Interviewer: What is the target, and where is the site?

Designer: It is a putative quinol monooxygenase from Acinetobacter, possibly just one domain. The site spans exposed strands and neighbouring helices. Every structure and binding outcome here is computed, not measured.

Interviewer: The target sequence is MSAVYLVVGLRAKPEKIDQVRSDLIEVVAPSRKESGCITYELFQDQNDPSLFIFYEHWASEKDQEHHHTFGPHIGFVAQTYL

The starting minibinder is SPRRLIVEFVEPDENGELRVSRLEFDLDDDEDDADYEDDLEYYVSNANHHMRLEGGRVLIRRKGEREWTPLALRPLRPQ

Predicted starting complex, target first:
């Protein structure tokens, strides 16, 4: 089975941590509904609350590229609050 | 079937704008399979951090520091 796995680390500015957490949580459910999404999980580091990790598994490179280009995170939401 | 691993890190740069560092690996391309199972390490660096995967753990180190620290990840779930 063809697979694309991602580990995505994000560091929020200290003053934006709560806002980033809320925004990132809201992209999880829509991303899981995208075609080809097998796994889409979000974590926060317990020792450094500014650090977030996405763990992703997509059925194909095309599916992941579609998410990267058109997914729920698009429109610079993360860039606005990180 | 081909398998890819992407490791990506996003953080503010010195001007407060986002920097994205991204490395892509083809897990099936001409590699010896022995390296995938026990000693699999993928290494990503950006201006401020090194991050690597080791033995099923995510480790992080700020540039200028000596020690790798394992992440203690807490799942965040939608309501």
């Amino acid at each position: 089975m063809s697979a694309v796995y991602l580990v995505v680390g994000l560091r929020a500015k200290p003053e934006k941590i709560d806002q980033v957490r809320s925004d990132l949580i809201e992209v999880v459910a829509p991303s899981r509904k995208e075609s080809g999404c097998i796994t889409y999980e979000l974590f926060q580091d317990q020792n450094d609350p500014s650090l977030f990790i996405f763990y992703e598994h997509w059925a194909s490179e095309k599916d992941q590229e579609h998410h990267h280009t058109f997914g729920p995170h698009i429109g610079f939401v993360a860039q606005t609050y990180l | 079937s081909p398998r890819r691993l992407i490791v990506e890190f996003v953080e503010p740069d010195e001007n407060g704008e986002l920097r994205v560092s991204r490395l892509e690996f083809d897990l099936d391309d001409d590699e010896d399979d022995a390296d995938y199972e026990d000693d699999l390490e993928y290494y990503v660096s950006n201006a401020n951090h090194h991050m690597r995967l080791e033995g099923g753990r995510v480790l992080i180190r700020r540039k200028g520091e000596r020690e790798w620290t394992p992440l203690a990840l807490r799942p965040l779930r939608p309501q």

How do they meet?

Designer: The binder's first strand pairs with the target's backbone from Ala3 to Arg11, while its tail runs along target Leu42 to Gln46. Each mutant carries swaps in the binder and is compared with the incumbent, the best design so far.

Interviewer: Would R4A/L73F be a step backward?

Designer: Yes, predicted binding worsens. Binder Arg4 forms a salt bridge with target Glu61, which alanine cannot make. Binder Leu73 rests against target Phe43, Asp45 and Ile53, where a ring may fit poorly. The mutant has no reliable pose, so both explanations are guesses.

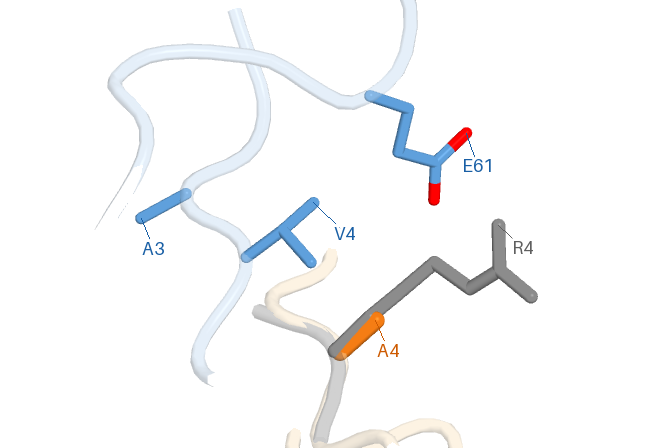
R4A beside target Ala3, Val4 and Glu61, with the old side chain gray, the new one orange and target residues blue. The close-ups each come from a single predicted structure, whose polar contacts are dashed; the text goes by what most predictions agree on, which may be fewer bonds.

Interviewer: Would M51W/A72L disrupt binding?

Designer: Yes, the prediction is weaker binding, with no dependable placement. Binder Met51 only grazes target Val7, while Ala72 hydrogen-bonds through its backbone to target Asp45 and Gln46. Both swaps add bulk, so crowding is plausible.

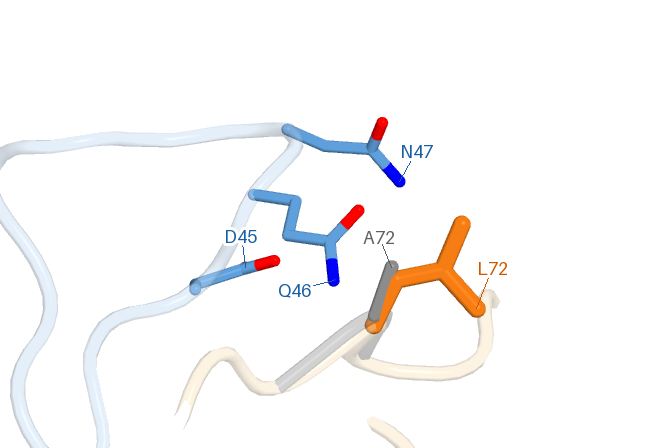
A72L with target Asp45, Gln46 and Asn47.

Interviewer: Does S1P/E8M/R74P leave binding unchanged?

Designer: No, predicted binding goes down and the pose becomes uncertain. In the incumbent, Ser1 hydrogen-bonds to target Met1, Glu8 lies against target Val8, and Arg74 pairs with target Gln44. Proline has no backbone NH to donate, which could undermine that pairing.

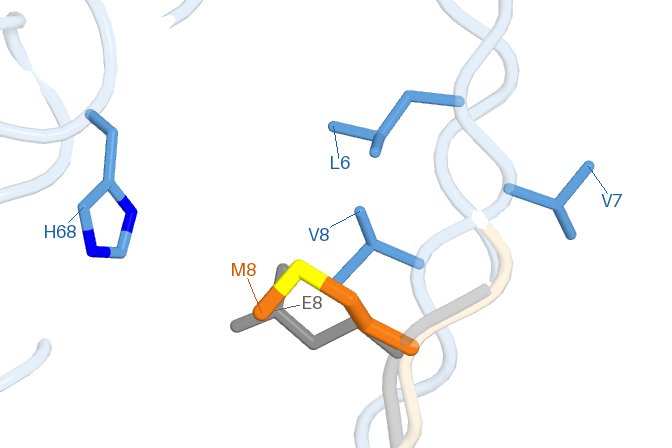
E8M with target Leu6, Val7, Val8 and His68.

Interviewer: Does L71I/P75Y/L76I improve binding, or is it a liability?

Designer: It's a predicted liability. Binder Leu71 touches target Leu51 and Ile53, Pro75 meets target Phe43, and Leu76 nestles among target Arg21, Ile25, Leu42, Phe43, Gln44 and Phe52. Reshaping all three may spoil the tail's fit, but no trustworthy complex emerges to show how.

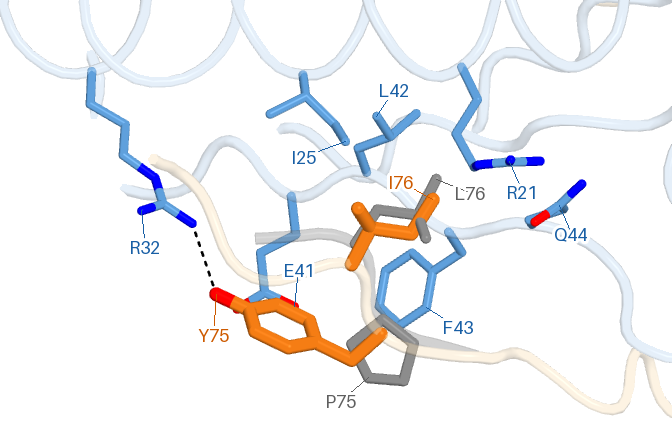
L76I and P75Y near target Arg21, Ile25, Leu42 and Phe43.

Interviewer: With only E11L/G16E, would binding remain the same?

Designer: No, it is expected to decrease, and the binder's placement is unclear. Binder Glu11 and Gly16 merely brush target Arg11 and Lys13, so the contacts explain little. Losing an acid near arginine, or glycine's flexibility, might matter.

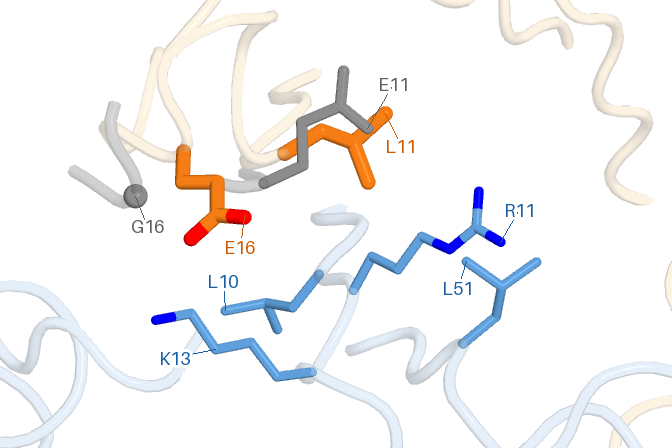
E11L and G16E with target Leu10, Arg11, Lys13 and Leu51.

Interviewer: Is V10I/D33E/R77V favourable or unfavourable?

Designer: Favourable in the predictions, so it becomes the incumbent. Binder Ile10 keeps valine's strand pairing and contact with target Leu10, and position 33 stays off the interface. Where Arg77 hardly reached target Ile25, Val77 settles against Ile25 and Val28, and its backbone bonds to target Arg32. A greasy side chain seems to suit this helix, although binder Pro78 loses its contact with Val28.

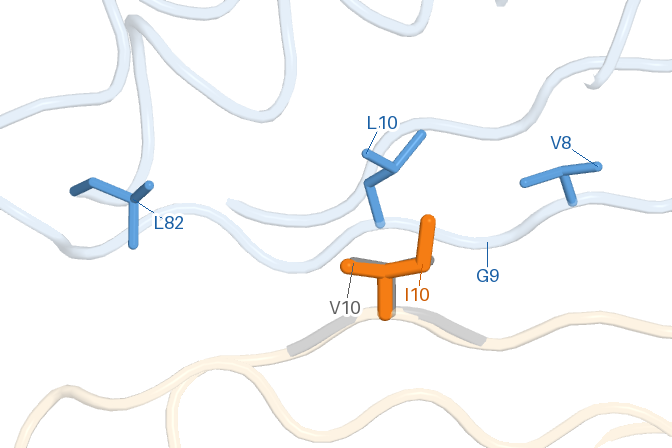
V10I with target Val8, Gly9, Leu10 and Leu82.

Interviewer: Would I10V/V77R be a step backward?

Designer: Yes, modelled binding worsens. These reversions leave only D33E, so the earlier gain appears to need position 10, 77 or both. Binder Val10 makes the same contacts as isoleucine, whereas Arg77 gives up the packing on target Ile25 and Val28, making it the likelier cause.

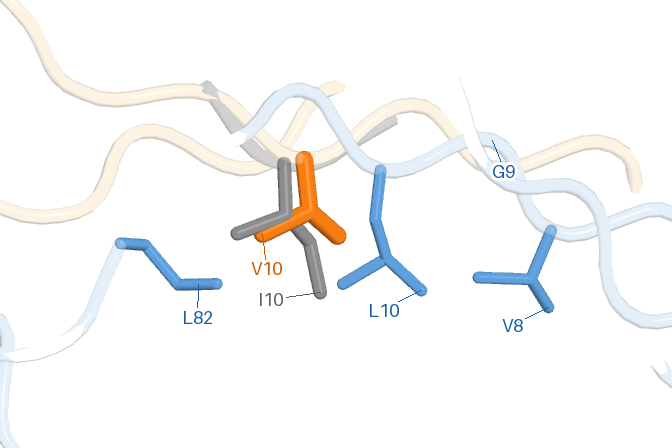
I10V with target Val8, Gly9, Leu10 and Leu82.

Interviewer: Would R4E/I6E/L76V disrupt binding?

Designer: Yes, severely, by prediction, and no pose is credible. Binder Glu4 would face a like charge in target Glu61. Glu6 puts charge where isoleucine covered target Val4 and Leu6, and Val76 shortens a well-surrounded side chain. Their shares of the loss can't be separated.

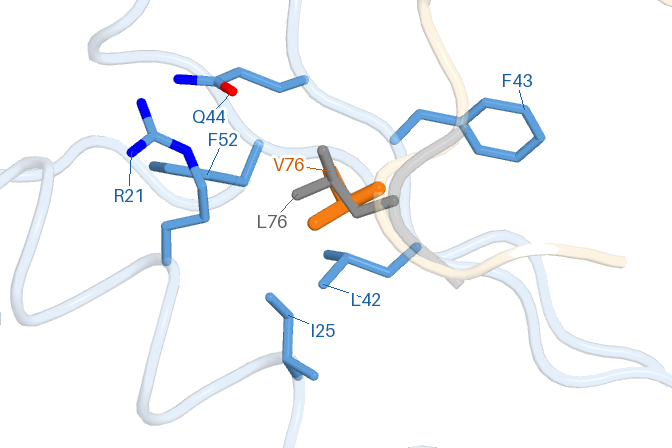
L76V with target Arg21, Ile25, Leu42, Phe43, Gln44 and Phe52.

Interviewer: Does F9L/E11I/L71A leave binding unchanged?

Designer: No, computed binding goes down, without a settled pose. Binder Phe9 lies on target Gly9, Arg11 and Leu51, and Leu71 on target Leu51 and Ile53. Shrinking both may leave that patch poorly covered, while E11I removes the acid near target Arg11.

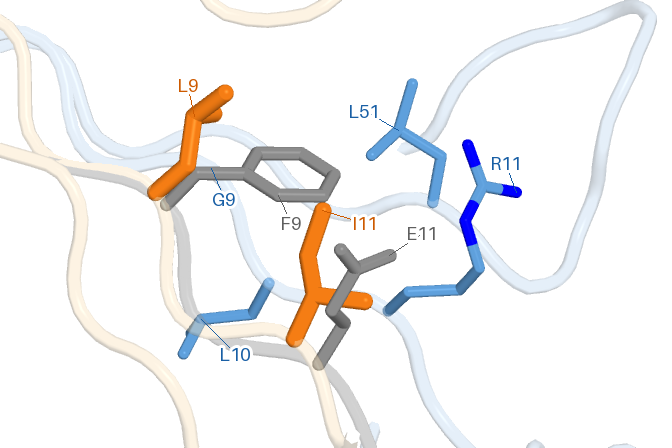
F9L and E11I with target Gly9, Leu10, Arg11 and Leu51.

Interviewer: Does R4K/L59F help, or is it a liability?

Designer: It improves predicted binding and is carried forward. Binder Lys4 preserves the strand pairing and the salt bridge to target Glu61, while position 59 has no lasting target contact before or after. Elsewhere, binder His49 gains packing and a hydrogen bond with target Arg11. The benefit may be indirect, and neither swap can claim it alone.

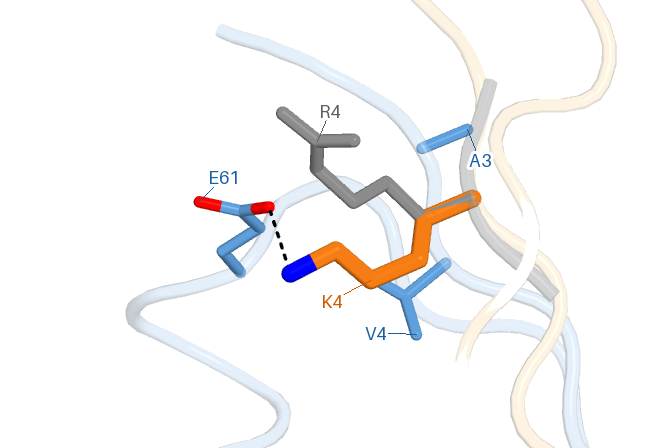
R4K with target Ala3, Val4 and Glu61.

Interviewer: If R3M/L76Y were the only difference, would binding stay the same?

Designer: No, it is predicted to decrease. Binder Met3 touches target Tyr5 just as arginine did. Tyr76 adds a hydrogen bond to target Gln44 but loses leucine's packing on target Phe43 and Phe52, and neighbouring Val77 slips off target Ile25. The larger, more polar ring probably fits this pocket less well.

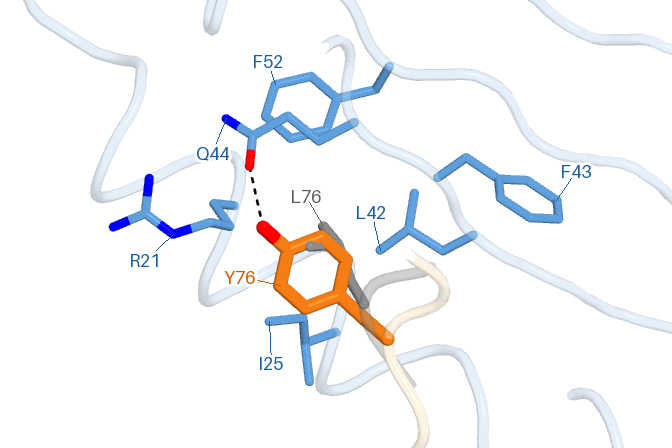
L76Y with target Arg21, Ile25, Leu42, Phe43, Gln44 and Phe52.

Interviewer: Is I6E/V58F/R74F favourable or unfavourable?

Designer: Strongly unfavourable, as modelled. Binder Glu6 keeps its backbone pairing but loses contact with target Val4, and brings charge to a hydrophobic spot. Phe74 drops arginine's extra hydrogen bond to target Gln44. Phe58 presses on target Val7 and Ile53, which valine scarcely reached, but that doesn't rescue the mutant.

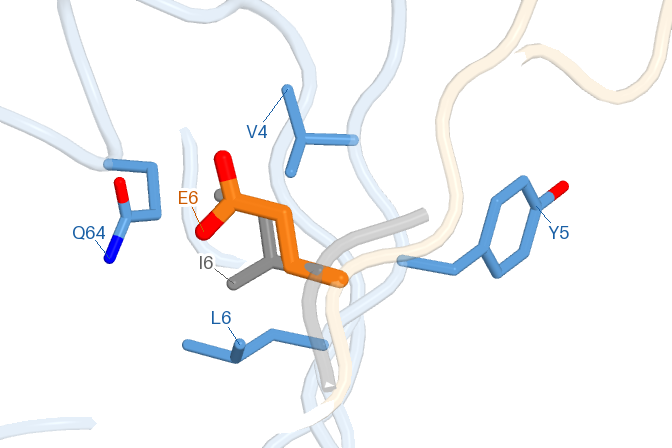
I6E with target Val4, Tyr5, Leu6 and Gln64.

Interviewer: Would V7L/L18M be a step backward?

Designer: No, it's a large predicted step forward, and the new incumbent. Binder Leu7 sits against target Val7, which the shorter valine only skimmed, and Met18 keeps leucine's contact with target Leu82. Binder Pro12 also gains contact with target Arg11, and Gly16 bonds to target Lys13, though His49 loses its hydrogen bond. Fuller packing along the strand may explain the gain, but the swaps share the credit.

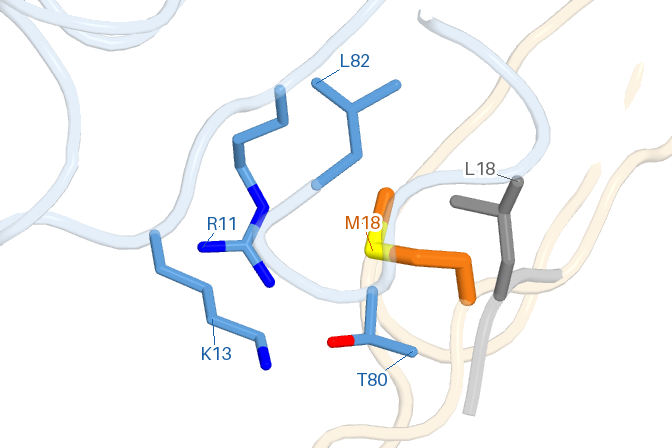
L18M with target Arg11, Lys13, Thr80 and Leu82.

Interviewer: Would E8H/R74I/L76F disrupt binding?

Designer: Yes, predicted binding falls sharply and the docking is unresolved. His8 alters a paired binder residue beside target Val8, Ile74 cannot offer target Gln44 a side-chain hydrogen bond, and Phe76 puts a ring in leucine's pocket. Any of these could contribute.

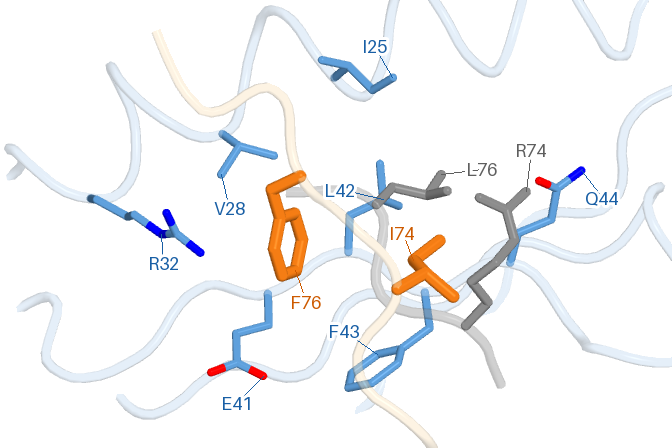
L76F and R74I near target Ile25, Leu42, Phe43 and Gln44.

Interviewer: Does I10V/L76V/P78E leave binding unchanged?

Designer: Yes, about unchanged in the predictions, so the incumbent stays. Binder Val10 still meets target Leu10 and adds Leu82. Val76 keeps all of leucine's partners except target Phe52. Glu78 retains proline's backbone bond to target Arg32, though Val77 loses its own. Valine thus seems tolerable at 10 and 76, at least in this combination.

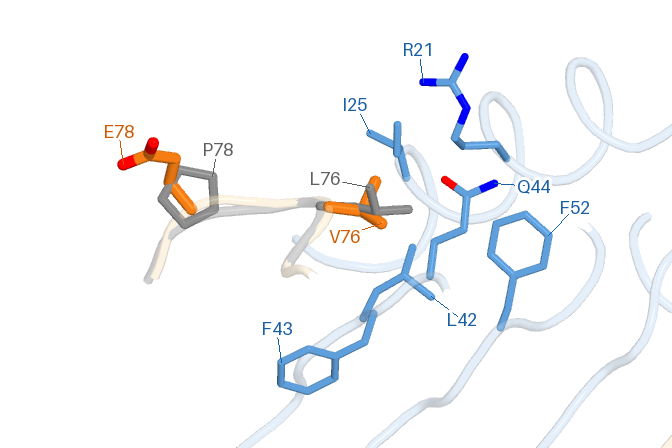
L76V and P78E near target Arg21, Ile25, Leu42 and Phe52.

Interviewer: Does W68F/A72P improve binding, or is it a liability?

Designer: It's a major predicted liability. Binder Pro72 still pairs with target Gln46 but loses alanine's other backbone bonds, to Asp45 and Gln46, plausibly because proline lacks an NH. Position 68 makes no persistent target contact either way, though losing tryptophan could affect the binder's fold.

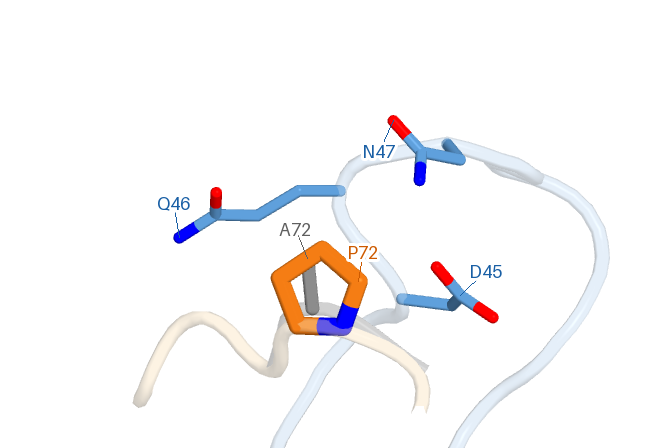
A72P with target Asp45, Gln46 and Asn47.

Interviewer: With just I6H/L76Y, would binding remain the same?

Designer: No, it is expected to decrease greatly, with no convincing pose. Binder His6 replaces isoleucine's hydrophobic cover of target Val4 and Leu6 with a polar ring, and Tyr76 again puts a ring in the pocket. Both may fit badly.

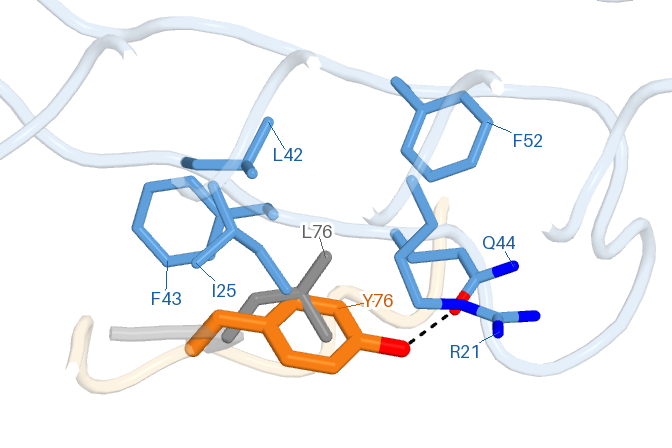
L76Y with target Arg21, Ile25, Leu42, Phe43, Gln44 and Phe52.

Interviewer: Which design is best overall?

Designer: The one carrying R4K/V7L/V10I/L18M/D33E/L59F/R77V. It is predicted to bind far better than the start, with a confidently modelled interface.

Its sequence is SPRKLILEFIEPDENGEMRVSRLEFDLDDDEDEADYEDDLEYYVSNANHHMRLEGGRVFIRRKGEREWTPLALRPLVPQ

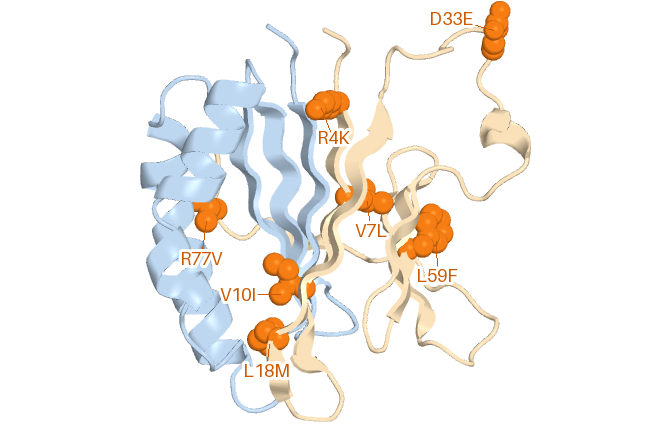
The final complex, with the target pale blue, the binder pale orange and side chains that differ from the start as orange spheres.

Interviewer: What does this target want from a binder?

Designer: The predictions favour two stretches of backbone pairing supported by hydrophobic side chains. Along the binder's first strand, they favour a positive charge at 4 for target Glu61, aliphatic residues at 6, 7 and 10, and phenylalanine at 9. Binder Glu11 forms a salt bridge with target Arg11, and Met18 covers target Leu82.

In the tail, they favour leucines at 71 and 73 over target Ile53, alanine at 72, and arginine at 74 for target Gln44. Leucine at 76, or perhaps valine, suits the pocket by target Ile25 and Leu42, and valine at 77 suits target Ile25 and Val28.

Since the swaps come in groups, the warnings are inferences: avoid losing the positive charge at 4, polar residues at 6, proline at 72 or 74, and aromatic rings at 76.